Designing a minibinder for UPF0225 protein ACH46_04215

The target is UPF0225 protein ACH46_04215, from Actinomycetes.

Target sequence: MTDRRCPCGSGERLSACCGRYLAGTGEGKAAPTAEALMRSRFTAFALGDETHLLATWHPDTRPPSCPPDSDTRWLFLTIDDVVDGTPFHATGVVEFTAVYRDDGGRGELHERSRFERIDGRWYYLDGVHAMR

Starting binder sequence: QSKWLTKREREKVKELPPKLQEVMERGSGLKEAYEEAEKLSKKELKELLKFVIEYFKNPMLFAPLFRGIERVIEEKSQ

Every structure and outcome here comes from a prediction model, and nothing has been measured at the bench.

The first trial introduces T6N into the binder, and the verdict for predicted binding is a large improvement. Thr6, in a binder loop, rests against the target's Pro63. Asn6 instead lies against target Thr61 and hydrogen bonds to its backbone, while binder Leu61 loses its own contact with Pro63. The longer polar side chain probably helps by reaching Thr61. This variant becomes the parent sequence, the design on which further mutations are made.

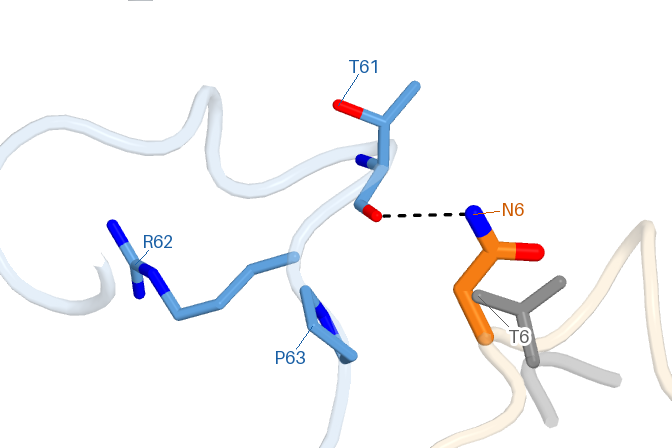
T6N is shown near target Thr61, Arg62 and Pro63, with the old side chain gray, the new one orange and the target's residues blue. These views use one predicted model apiece and draw its polar contacts as dashes; the discussion ignores those that don't recur across predictions.

If L5M+N58V is made, the binder is predicted to bind far worse than the parent sequence. Both positions lie in binder loops: Leu5 only grazes target Pro64, while Asn58 sits against target Trp57 and hydrogen bonds to it. The variant cannot be placed reliably on the target. Valine's side chain cannot make that bond, a plausible cause, though L5M may contribute. Neither mutation is kept.

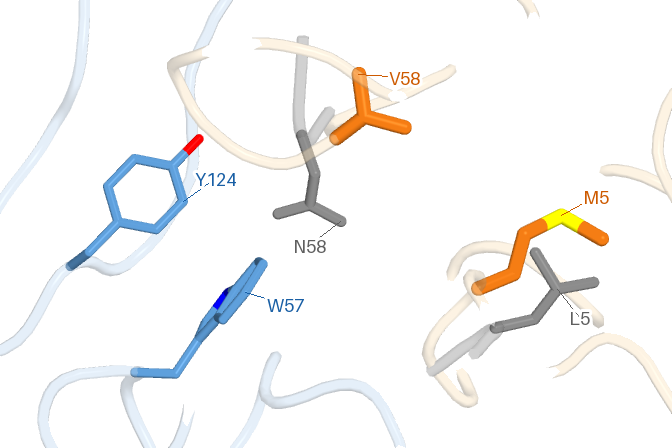
N58V and L5M are shown with target Trp57 and Tyr124.

As for E36L+F66K, the binder ends up binding better in the prediction. Position 36, in the binder's third helix, has no consistent contact with the target before or after. In the fifth helix, Lys66 leans on target His129 just as Phe66 does, so that contact needs no aromatic ring. The contacts do not explain the gain or say which mutation supplies it. Both join the parent sequence.

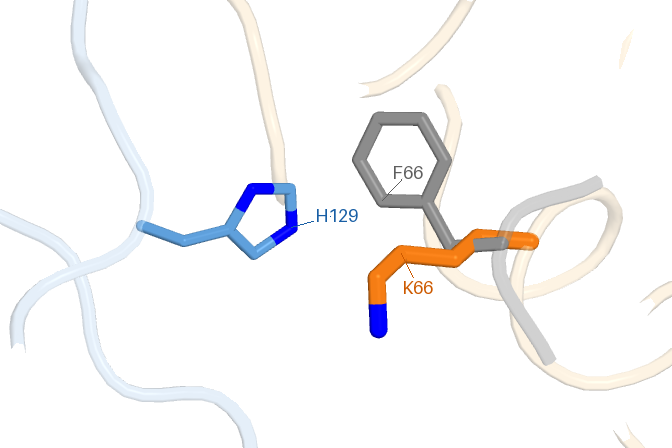
F66K is shown beside target His129.

The next trial assesses K66R+R67Q, and the modelled binder falls far short of the parent sequence, which is retained. Before the change, binder Lys66 touches target His129, and its helix neighbor Arg67 lies against target Tyr100 and forms a salt bridge with Asp102. Afterward, no dependable arrangement emerges. Losing the positive charge opposite Asp102 may be the problem, but the two mutations cannot be separated.

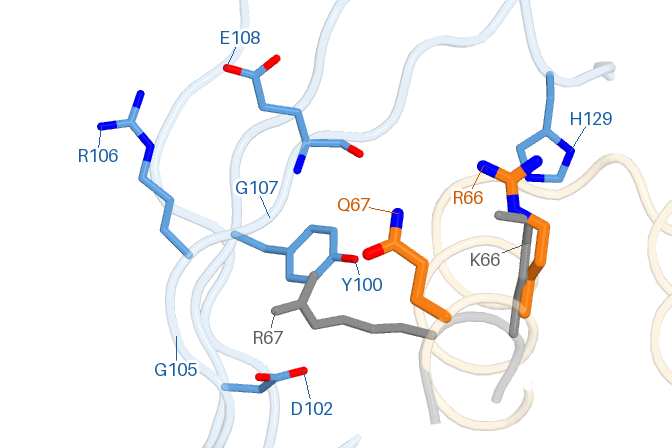
R67Q and K66R are laid onto the parent's pose, with target residues including Tyr100, Asp102 and His129.

The A63M variant's predicted affinity seems about the same as that of the parent sequence. Ala63, in the binder's fifth helix, touches target Trp74, and methionine extends to Thr72, Tyr100 and Leu109 as well. The added contact brings no clear benefit, perhaps because holding a flexible side chain still has a cost of its own. Ala63 stays.

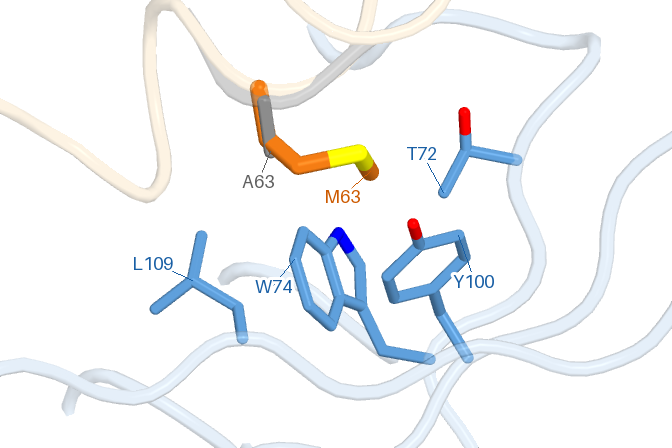
A63M is shown among target Thr72, Trp74, Tyr100 and Leu109.

If M60V is introduced, the computed verdict is a large impairment of binding. Binder Met60, also in the fifth helix, nestles among the target's Phe42, Phe45, Trp74, Phe96 and Leu109. With valine, the binder's placement becomes uncertain. This greasy, largely aromatic pocket appears to suit a long, flexible, nonpolar side chain, whereas valine is short and branches next to the backbone. Met60 is kept.

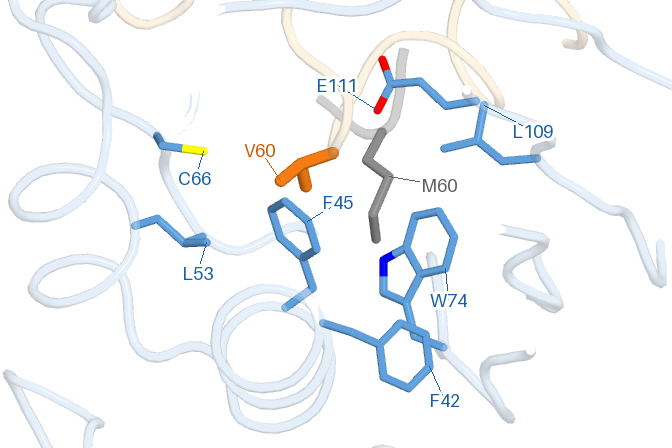
M60V is shown with target residues including Phe42, Phe45, Trp74 and Leu109.

With P59N+M60K, the binder is expected to bind far worse, and the pair is dropped. In the parent sequence, Pro59 lies across the target's strand residues Leu109, Glu111, Gly127, Val128 and His129, beside the pocket that holds binder Met60. The variant finds no convincing position. Lysine has the length for the pocket but would bury a charge there, which is probably costly. The polar asparagine may add to the damage.

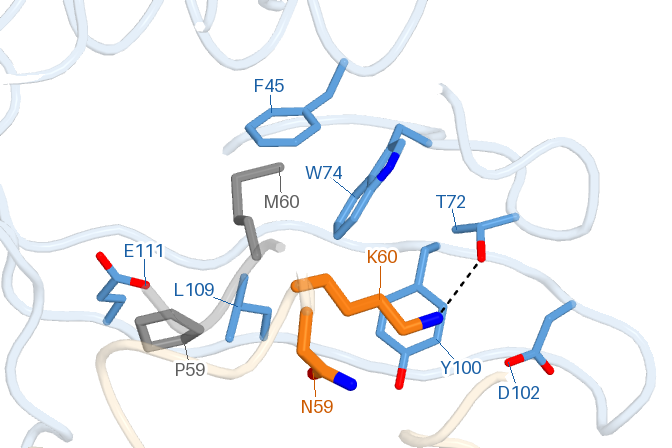
M60K and P59N are shown with target residues including Phe45, Trp74, Leu109 and Glu111.

As for P64I, the binder ends up with far weaker predicted binding. Pro64, in its fifth helix, rests against Asp69 in a target loop, and the isoleucine variant gives no trustworthy complex to compare. Proline's compact ring and restricted backbone may set a local shape that a branched side chain cannot reproduce. The parent sequence keeps Pro64.

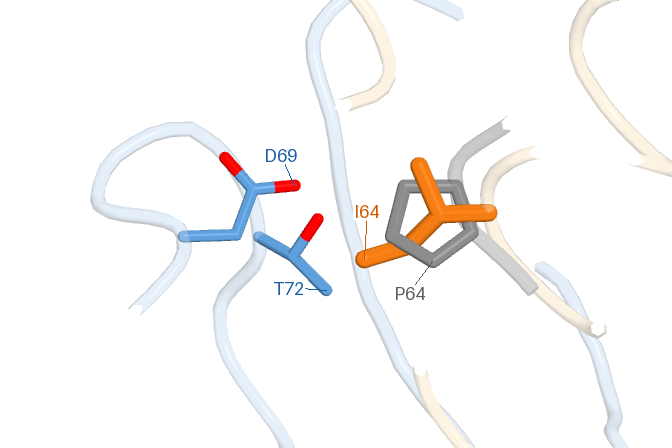
P64I is shown near target Asp69 and Thr72.

When N6S is assessed, the modelled binder underperforms the parent sequence by a wide margin. Binder Asn6 touches target Thr61 and hydrogen bonds to its backbone, but Ser6 merely brushes the target loop from Thr61 to Pro64. Like the original threonine, serine seems too short to engage Thr61 properly, so Asn6 remains.

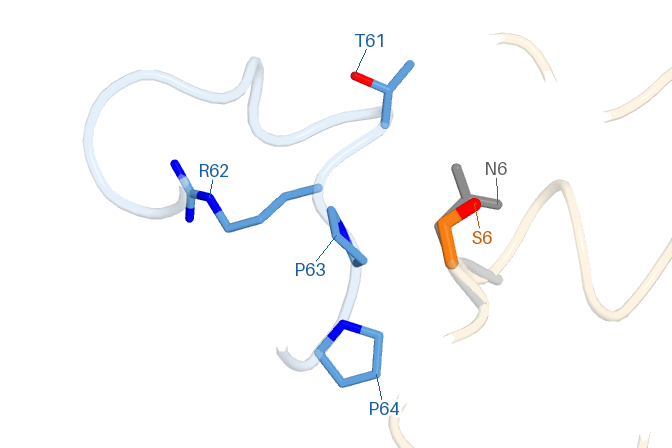
N6S is shown beside target Thr61, Arg62, Pro63 and Pro64.

For N6D+P59A, computed affinity appears level with that of the parent sequence. Binder Asp6 still touches target Thr61, though without the hydrogen bond. Binder Ala59 keeps contact with target Leu109 and Glu111 and hydrogen bonds to Glu111 through its backbone, but gives up Gly127, Val128 and His129. Binder Lys66 also loses His129. Aspartate's resemblance to asparagine and alanine's small size may make both tolerable, or one mutation may offset the other. Neither is carried forward.

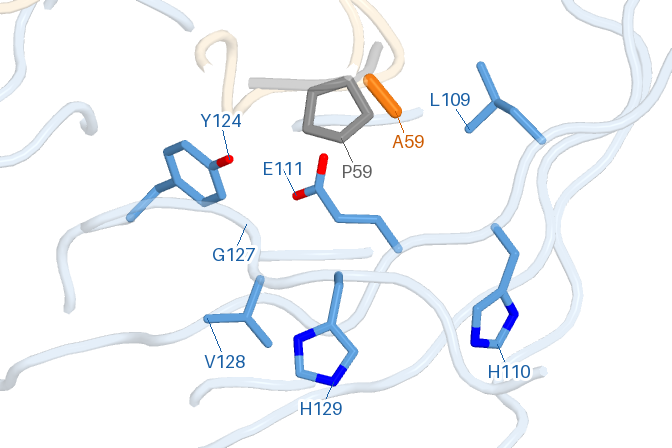
P59A is shown with target residues including Leu109, Glu111, Val128 and His129.

If P64T is introduced, the verdict is a large loss of predicted binding. Where binder Pro64 simply touches target Asp69, Thr64 hydrogen bonds to Asp69 and Thr72. Binder Arg67 gains hydrogen bonds to the target backbone at Gly104 and Arg106, and binder Asn6 picks up target Pro63. However, binder Leu61 loses target Cys66, and binder Arg71 loses its salt bridge to target Asp102. Replacing proline plausibly shifts how the helix sits, at a cost the new bonds do not repay. The mutation is discarded.

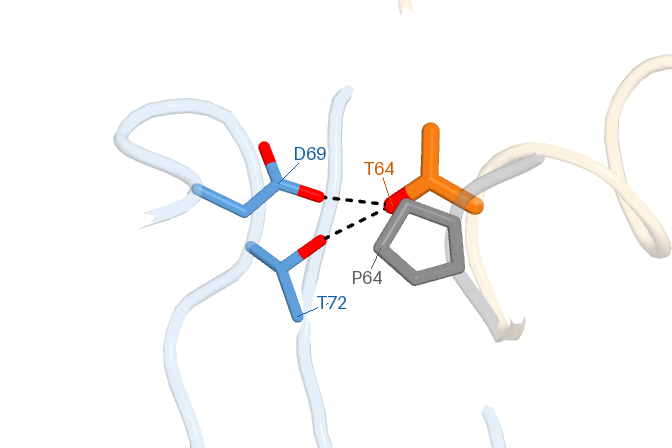
P64T is shown with target Asp69 and Thr72.

If M60I+L61S is made, the binder is predicted to bind far worse. In the parent sequence, Met60 occupies the aromatic pocket and Leu61 lies against target Trp57 and Cys66. The variant's position is unresolved. Isoleucine is nonpolar but branches like valine, and serine removes most of leucine's greasy surface, so either could be responsible. Both are set aside.

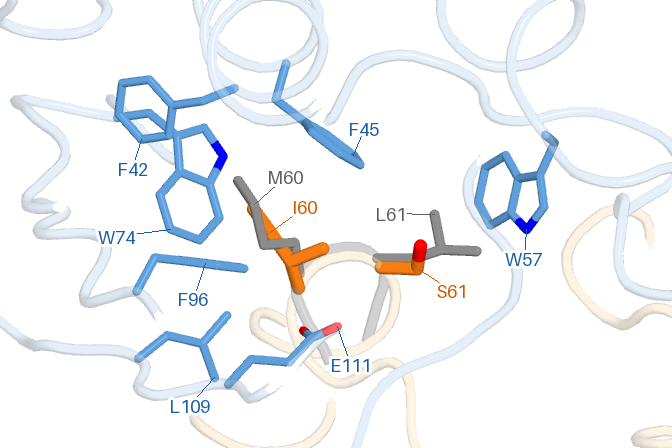
M60I and L61S are shown with target residues including Phe42, Phe45, Trp57 and Trp74.

As for L5F+R71Q, the binder ends up binding far worse in the model, with no reliable placement. Binder Leu5 only skims target Pro63 and Pro64, while Arg71, in the binder's fifth helix, forms a salt bridge with target Asp102. Neutral glutamine would forfeit that charge pairing, and the bulkier phenylalanine might also disturb the binder's loop. The parent sequence is unchanged.

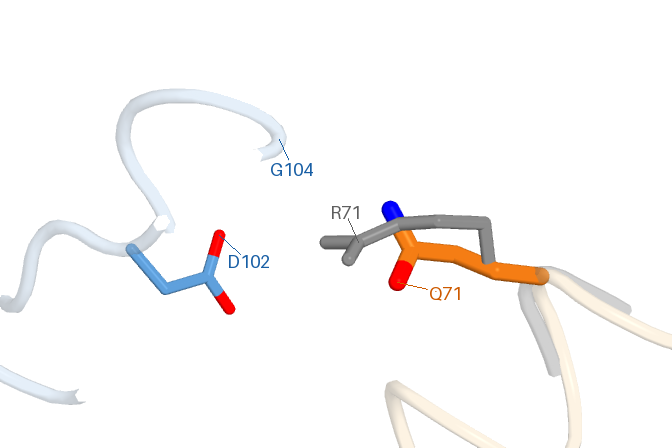
R71Q is laid onto the parent's pose, near target Asp102 and Gly104.

Another trial assesses K3S, and predicted binding falls far below that of the parent sequence. Lys3, in the binder's opening loop, holds target Ser65 through backbone hydrogen bonds, and the serine variant has no well-defined position on the target. Serine has the same backbone groups, so these contacts do not readily explain the loss. Lys3 is retained.

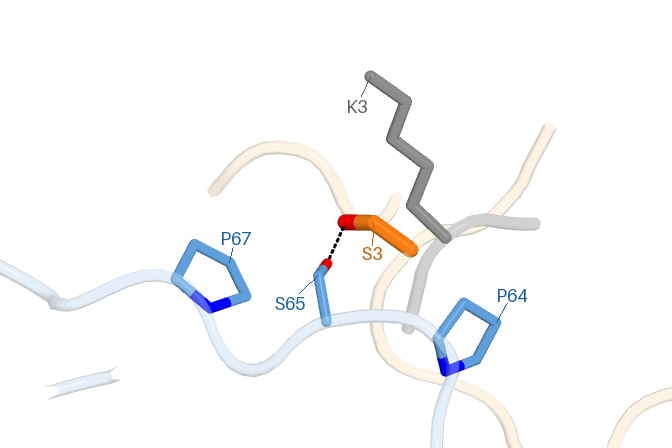
K3S is shown near target Pro64, Ser65 and Pro67.

The P59S+K66Q variant's expected affinity seems far lower than that of the parent sequence. Binder Pro59 and Lys66 both meet target His129, with the proline also covering nearby strand residues, and the model cannot settle on a complex once they are replaced. Since alanine is tolerated at position 59 alongside N6D, losing proline may not be the whole story. Serine's polarity or the lost charge at position 66 could matter. Neither mutation is adopted.

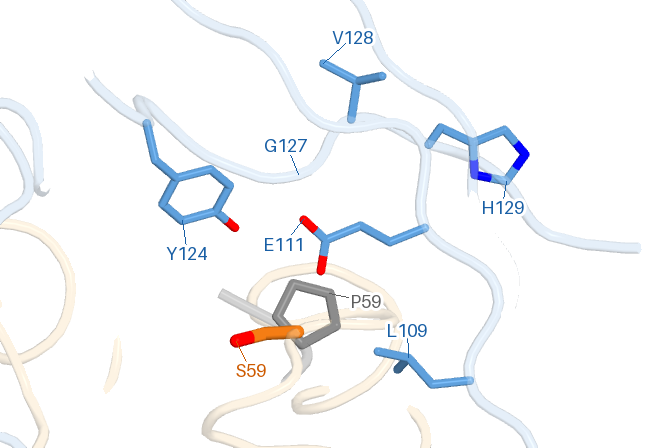
P59S is shown with target residues including Leu109, Glu111, Val128 and His129.

If E38K is introduced, the verdict for predicted binding is improvement. Position 38, in the binder's third helix, makes no lasting contact with the target as either glutamate or lysine, so contacts do not account for the result. The charge reversal might suit the target's acidic loops from a distance, or help the binder's own fold. E38K joins the parent sequence.

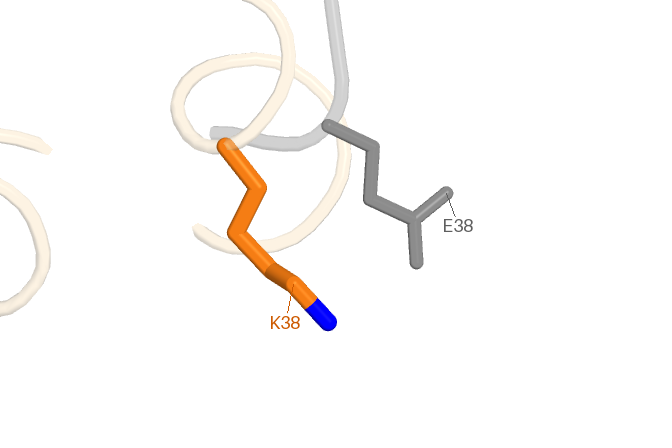
E38K is shown with no target residue close enough to be drawn.

The best design overall carries T6N+E36L+E38K+F66K. It is predicted to bind far better than the starting binder, and its interface is modelled with confidence.

Final binder sequence: QSKWLNKREREKVKELPPKLQEVMERGSGLKEAYELAKKLSKKELKELLKFVIEYFKNPMLFAPLKRGIERVIEEKSQ

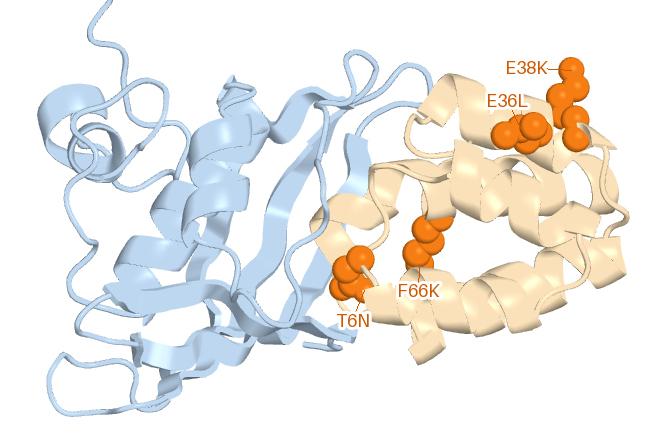
The whole final complex is shown with the target pale blue, the binder pale orange and the side chains that differ from the start as orange spheres.

Against this target, the predictions favor a nonpolar center with polar and positively charged edges. At the center, binder Met60 fills the pocket formed by target Phe42, Phe45, Trp74, Phe96 and Leu109. It is flanked by a compact residue at position 59, proline or possibly alanine, and by Leu61 against target Trp57 and Cys66. Binder position 63 accepts alanine or methionine, while position 64 favors proline.

At the edges, the predictions favor keeping binder Lys3 beside target Ser65, and an asparagine-sized polar side chain at position 6 to reach target Thr61. They also support binder Asn58 against target Trp57, binder Lys66 against target His129, and binder Arg67 and Arg71 facing the target's acidic loop at Asp102 and Asp103, although that evidence comes from paired mutations. Away from the interface, lysine is preferred to glutamate at binder position 38.

The predicted changes to avoid are branched or charged residues at binder position 60, short side chains at position 6 and probably neutral replacements for the two arginines. Replacing Pro64 with isoleucine or threonine is also disfavored, even when the change adds hydrogen bonds.